# Nanobody design against an Hpt domain-containing protein

The target is an Hpt domain-containing protein from Gammaproteobacteria.

Target sequence: MDANMMIMSSDSDKPIDISDPFARQLMARYLQRRDADISALRNALKETEFEKIRITGHNMFGSGAAYGLDEISRLGQNIEDAAEEGDSARLTGLISDLEHYLKALKIV

Starting nanobody, numbered sequentially: QVQLVESGGGLVQPGGSLRLSCAASGFTFILGVSGWYRQAPGKQRELVARFKPGIRTDYADSVKGRFTISGDNAKNTVYLQMNSLKPEDTAVYYCNAHGITDPDTDAVENYWGQGTQVTVSS

Predicted structure:
């Protein structure tokens, strides 16, 4: 309970306010690729393509922090770990968490 | 090629202030997460402060309220204002940038400066 309240107060809940137009475009393109990842991950899970899921998770893990989006890196690491174990139930939840995170991001 | 150059280190008395600067070439700070790390003799390098303007700012607990990270986009420079300095802040301070190298892929790189010495001693 209290841990969830601490998570809800994290920097991941703050609006994204990038004033530079080029940097805003880069963020938007990055987030579009993560949106495409939702469908790709669900399809790969349906086909039990765990290596493809692992690679996608690894790439999210490696890139999220550079965009200032530590939650994407955290989800990527968890997705990579769950894919290595073939844990379909955990992956279903993690993909849903990623989708909800992306929908909750506010770009001002 | 990317180059990060720190300046502003030196010797200061306890309670004093210093302002570190990190100027970049070949990299634009607004395109990445940038920050400051420090390494005291015999210790591991540790995070001091990092930020991505408009998204996040993080400080080590030991420096909160005393240190402020900021940037100047026009000068492509990141600063660390260090107030109320303590002997425990004595270290080499390194500028770090972690950012996008190819916007069409998820490729990123991690860049480091050469370091600037900060010594807090009476």
């Amino acid at each position: 309970m209290d841990a969830n309240m601490m998570i809800m107060s994290s920097d991941s809940d703050k609006p994204i306010d990038i004033s530079d137009p080029f940097a805003r475009q880069l963020m938007a393109r990055y987030l579009q690729r993560r949106d495409a990842d939702i469908s790709a991950l669900r399809n790969a899970l349906k086909e039990t393509e765990f290596e493809k899921i692992r690679i996608t998770g690894h790439n999210m893990f490696g890139s999220g922090a550079a965009y200032g989006l530590d939650e994407i890196s955290r989800l990527g690491q968890n997705i990579e770990d769950a894919a290595e174990e073939g844990d379909s139930a955990r992956l279903t939840g993690l993909i849903s968490d990623l989708e909800h995170y992306l929908k909750a991001l506010k770009i001002v | 090629q990317v180059q990060l150059v720190e300046s502003g280190g030196g010797l200061v008395q306890p309670g004093g202030s210093l302002r570190l600067s990190c100027a970049a070439s070949g990299f634009t700070f607004i395109l990445g997460v940038s920050g400051w790390y420090r390494q005291a003799p015999g210790k591991q390098r540790e995070l001091v402060a990092r930020f991505k303007p408009g998204i996040r700012t993080d400080y080590a607990d030991s420096v909160k309220g005393r240190f402020t990270i900021s940037g100047d986009n026009a000068k492509n420079t990141v600063y660390l204002q260090m107030n109320s300095l303590k002997p425990e802040d004595t270290a080499v301070y390194y500028c770090n940038a972690h950012g996008i190298t190819d916007p069409d892929t998820d490729a990123v790189e991690n860049y480091w400066g050469q370091g600037t010495q900060v010594t807090v001693s009476s």

All structures and binding outcomes here come from computation, not from measurement.

## The CDR2 tip and its neighbors

Q: In the nanobody, CDR2's I55 rests against target I16 and G68, and CDR3's H98 against target A66. What do I55->V and H98->Y do?

A: Predicted affinity falls. The mutant has no reliable placement, so contacts cannot show which substitution is responsible.

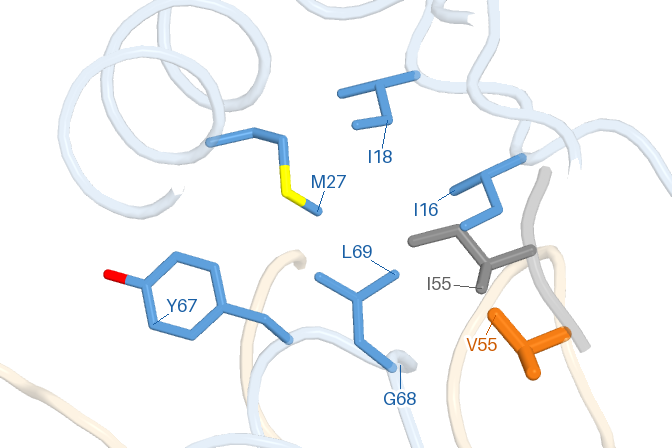
I55->V near target I16, I18 and G68, with the old side chain gray, the new one orange and target residues blue. The close-ups each come from a single predicted structure, whose polar contacts are dashed; only those that persist from model to model count as bonds in the text.

Q: What if I55->V is paired instead with I30->S, at a CDR1 residue that only grazes target A23?

A: Predicted affinity rises sharply, and both substitutions carry forward. S30 meets target F22, V55 sits against target I18 and G68, and binder R56 gains a hydrogen bond to G68's backbone. The shorter valine may let CDR2 settle more snugly, though neither change is isolated.

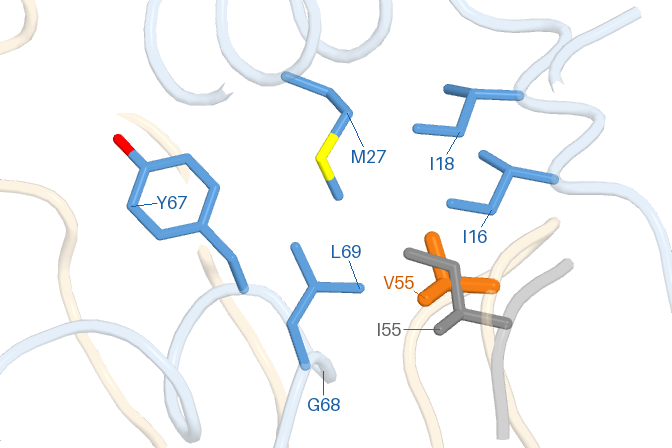
I55->V beside target I18, M27 and G68.

## Charges and close fits across the loops

Q: Binder R56 also forms a salt bridge with target D70, and binder D104 forms one with target R29. How do R56->W and D104->Y fare?

A: Against the best design so far, predicted affinity falls steeply. No convincing pose emerges, plausibly because neutral rings cannot replace either charge pair.

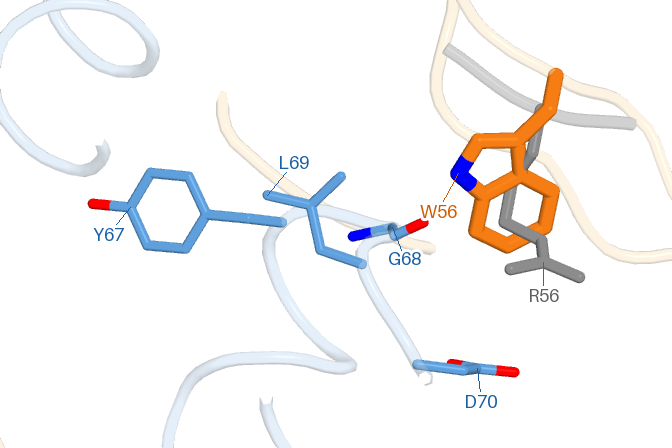
R56->W, overlaid on the earlier pose, near target G68 and D70.

Q: Binder G54 shares a backbone hydrogen bond with target D17. What about G54->A with R56->Y, at the arginine holding target G68 and D70?

A: The pair is predicted to diminish binding greatly, and the pose is uncertain. The positive charge is lost again, and even a methyl group may disturb a turn built around glycine.

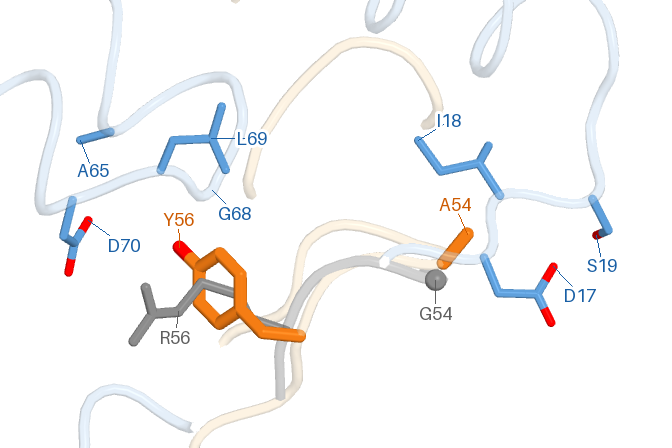
G54->A and R56->Y, overlaid on the earlier pose, near target D17, G68 and D70.

Q: Binder V33 touches target A66 and bonds with it backbone to backbone, while binder T105's backbone bonds to target R33. What follows from V33->F and T105->E?

A: Predicted affinity falls a long way, with no dependable structure. Glutamate might seem to suit a nearby arginine, but phenylalanine could be too bulky for the close approach to A66.

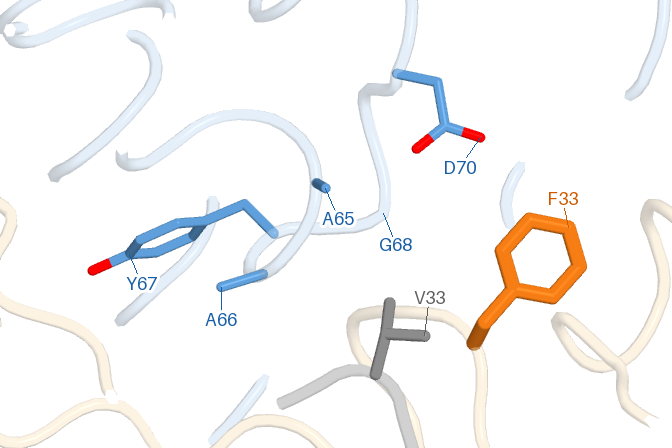
V33->F near target A65, A66 and G68.

Q: What happens with G54->L, at the backbone link to target D17, plus I100->T, at a contact with target Y67?

A: Predicted affinity falls heavily. The nanobody shifts: L54 now meets target M27 and I107, while T100 keeps Y67. Binder K52 trades Y67 for target G68 and D70, and binder S30 bonds to target D20, but V55 loses I18 and R56 loses its bond to G68. The new contacts apparently cannot replace the original CDR2 fit.

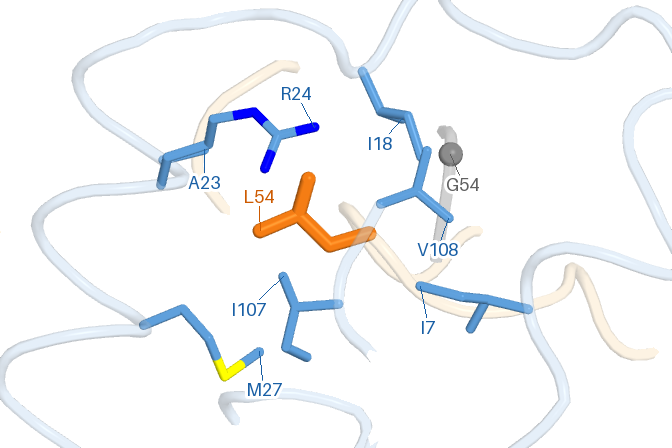
G54->L near target M27 and I107, with the old binder overlaid on the new pose.

Q: G54 bonds to target D17 and H98 leans on target A66. How does a mutant with G54->K and H98->D do?

A: It is predicted to diminish binding severely and cannot be placed reliably. Lysine may upset the glycine turn, and aspartate may be costly against a nonpolar alanine.

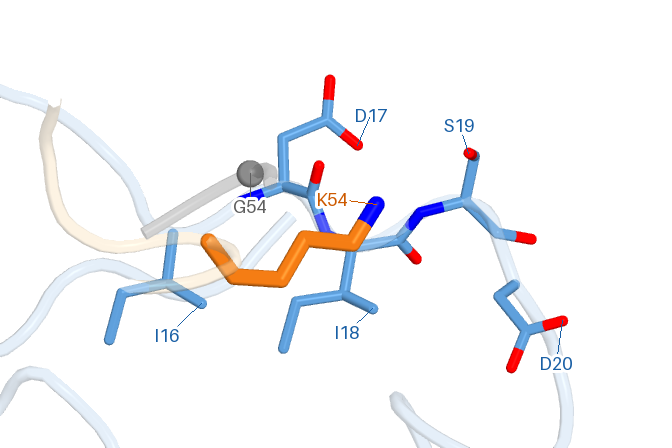
G54->K, overlaid on the earlier pose, near target D17 and D20.

Q: Binder R50 makes a salt bridge with target D70, and binder K52 lies along target Y67. What is the effect of R50->M and K52->V?

A: A large fall in predicted affinity results, with the pose unresolved. Methionine cannot pair with D70's charge, and valine probably lacks lysine's reach.

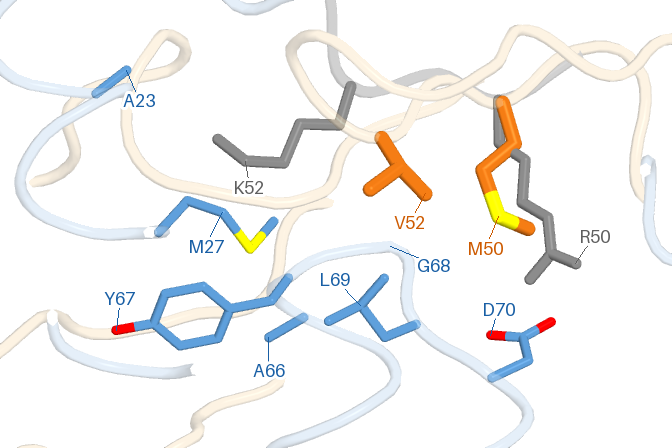
R50->M and K52->V, overlaid on the earlier pose, near target Y67 and D70.

## CDR3 along the target's helices

Q: Binder P103 touches target L26 and bonds through its backbone to target R33, while D104 pairs with target R29. What do P103->W and D104->I bring?

A: Predicted affinity falls sharply, and no trustworthy pose remains. Losing proline's rigidity, aspartate's charge or both could unsettle the loop.

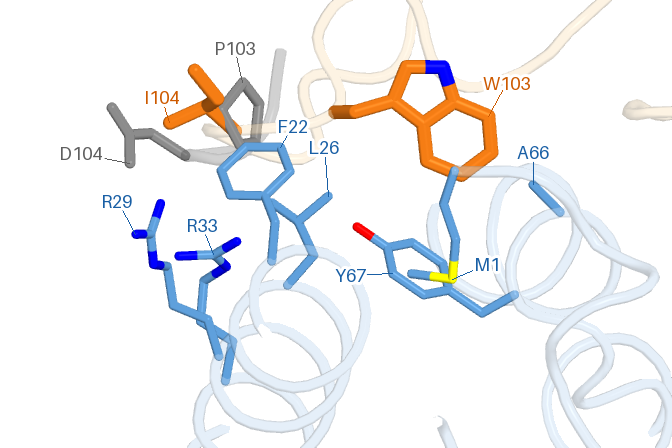
P103->W and D104->I near target L26, R29 and R33.

Q: T105's backbone bonds to target R33, and binder V108 touches target A66. What about T105->S and V108->L?

A: These conservative substitutions are predicted to diminish binding greatly. The placement is too uncertain to explain why, though both remove branching next to the backbone, which may help shape the loop.

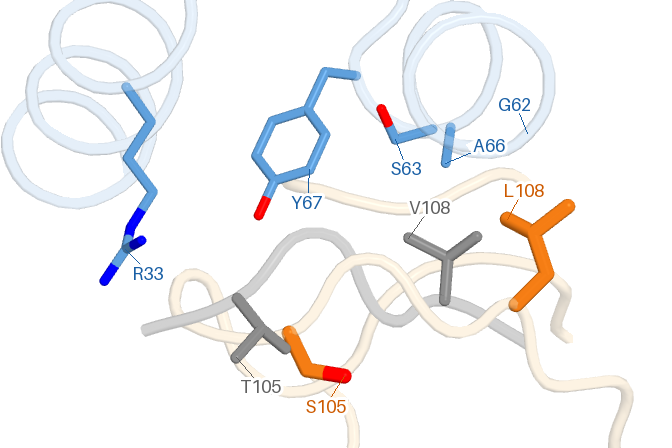
T105->S and V108->L near target R33, S63 and A66.

Q: Binder D106 forms salt bridges with target R33 and R34. How does D106->N fare alongside P103->M, at the contact with target L26 and R33?

A: Predicted affinity falls far below that of the best design so far, without a credible pose. Asparagine keeps aspartate's shape but lacks the charge that suits two arginines. Proline's loss may also contribute.

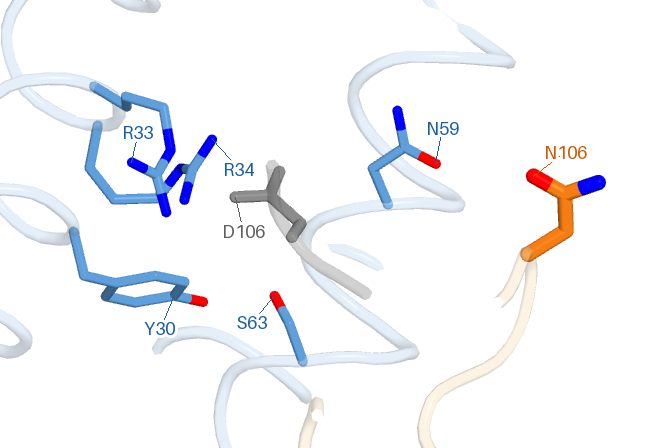
D106->N, overlaid on the earlier pose, near target Y30, R33 and R34.

## Around target F22 and the A66 to G68 patch

Q: V33 sits against target A66, and K52 against target Y67. What comes of V33->T and K52->Q?

A: Predicted affinity falls steeply, and the model finds no firm placement. Threonine puts a hydroxyl at a nonpolar contact, and glutamine is shorter than lysine and uncharged. Either could matter.

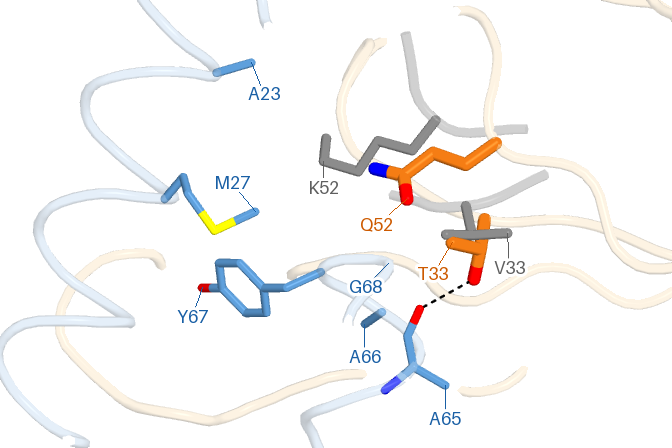
V33->T and K52->Q near target A66 and Y67.

Q: Binder S30 touches target F22, and binder G32 just brushes target A66. What do S30->R and G32->E do?

A: They are predicted to diminish binding drastically, leaving the pose in doubt. Long, charged side chains may fit poorly against these nonpolar residues.

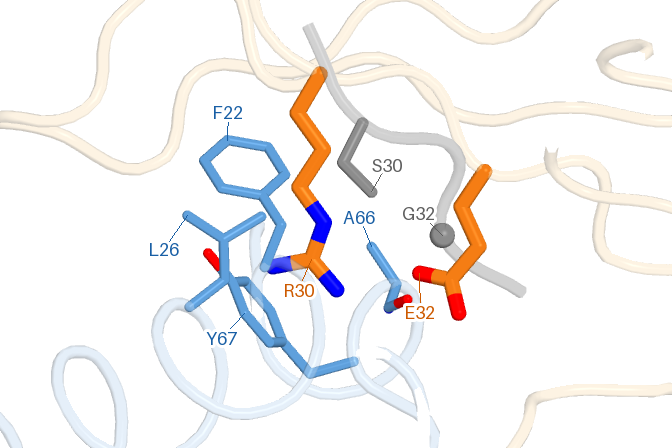
S30->R and G32->E, overlaid on the earlier pose, near target F22 and A66.

Q: V55 contacts target I18 and G68, and H98 contacts target A66. What if V55->I is combined with H98->Y?

A: Predicted affinity falls greatly, with no reliable pose. H98->Y has now accompanied a loss with either residue at 55, which suggests tyrosine is a poor fit.

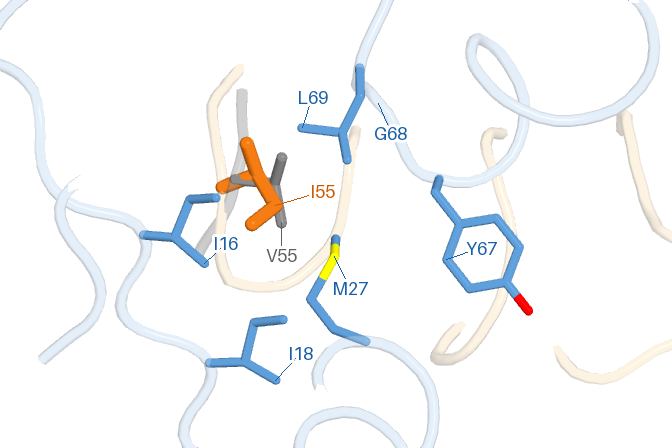
V55->I, overlaid on the earlier pose, near target I16, I18 and G68.

Q: How do V33->W and K52->F perform at the contacts with target A66 and Y67, respectively?

A: The mutant is predicted to diminish binding strongly. W33 touches target A66 and G68 and bonds to A65's backbone, F52 meets target M27, Y67 and G68, and binder D106 gains target Y30. However, R50 loses its salt bridge to D70 and R56 loses G68. The rings seem to gain surface contact at the expense of CDR2's polar anchors.

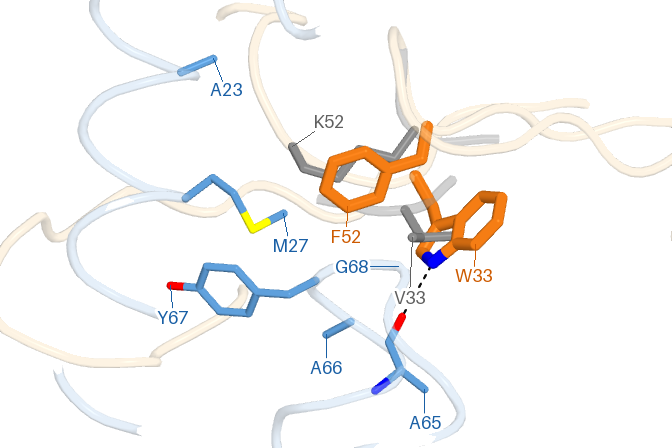
V33->W and K52->F near target M27, A66, Y67 and G68.

Q: And V33->W, at target A66, together with V55->I, at target I18 and G68?

A: Predicted affinity again falls sharply, this time without a settled pose. Both substitutions add bulk near G68, where room may be limited.

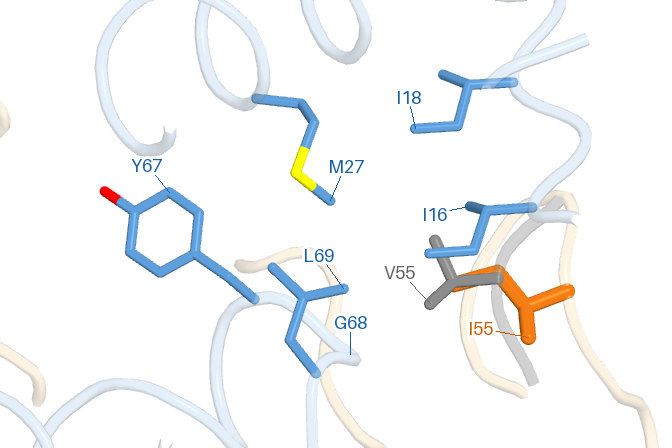
V55->I near target I16, I18 and G68.

## CDR1, CDR3 and the D70 contact

Q: S30 touches target F22, while binder G99 has no consistent target contact. What happens with S30->I and G99->I?

A: Predicted affinity rises, and this mutant becomes the best design so far. I30 only skims target D20, F22 and A23, and I99 still has no steady partner. Elsewhere, H98 gains target A65, I100 gains A66 and D106 gains Y30, while the backbone bonds from V33 and T105 disappear. Isoleucine at 99 may stiffen CDR3 and position its neighbors, although the reversal at 30 could contribute.

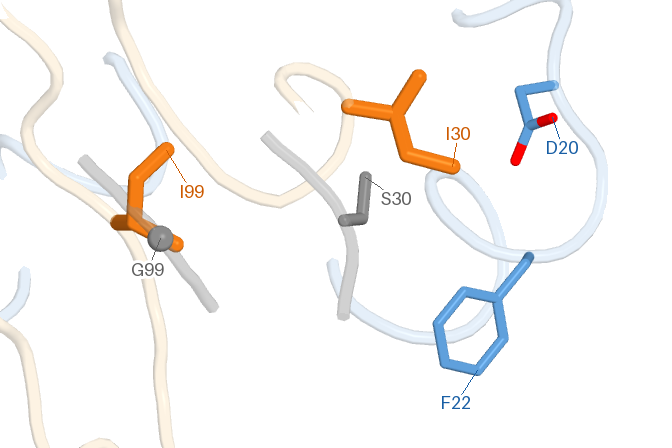
S30->I and G99->I with target D20 and F22, the old binder overlaid on the new pose.

Q: R50 pairs with target D70. D106 pairs with target R33 and R34, touches Y30 and Y67, and hydrogen-bonds to Y67. What do R50->T and D106->N do?

A: Predicted affinity falls heavily, and no dependable pose is found. Removing charges from two separate anchors is the likely cause.

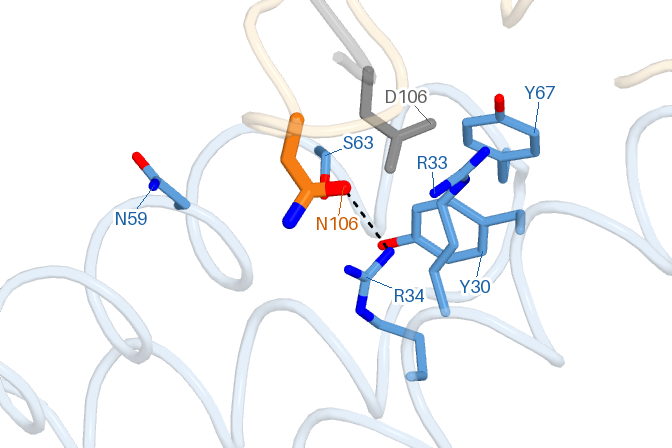
D106->N near target R33, R34 and Y67.

## What this target wants

The best design overall differs from the start by I55->V and G99->I, with position 30 back to isoleucine. Its predicted affinity is far higher than the starting nanobody's, and its modelled interface is moderately confident.

Final sequence: QVQLVESGGGLVQPGGSLRLSCAASGFTFILGVSGWYRQAPGKQRELVARFKPGVRTDYADSVKGRFTISGDNAKNTVYLQMNSLKPEDTAVYYCNAHIITDPDTDAVENYWGQGTQVTVSS

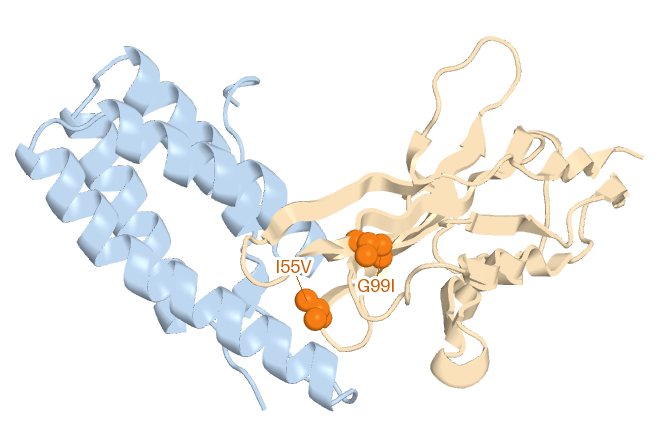
The final complex, with the target pale blue, the binder pale orange and side chains that differ from the start as orange spheres.

The predictions favor complementary charges at two anchors: binder R50 and R56 against target D70, with R56 also reaching D11, and binder D106 against target R33 and R34.

Between them, they favor a close fit. Binder V33, H98, I100 and V108 surround target A66, while the long K52 lies along target Y67. In CDR2, G54 keeps its backbone bond to target D17, and the compact V55 meets target I18, M27 and G68. Binder L31 and P103 add nonpolar contacts with target F22 and L26, and isoleucine at 99 may support CDR3 from outside the interface.

The predictions argue against neutralizing the anchors, giving position 54 a side chain, or placing aromatic bulk at 33, 52 or 56. Because every mutant carries two substitutions, these preferences are inferred from patterns and are not established one position at a time.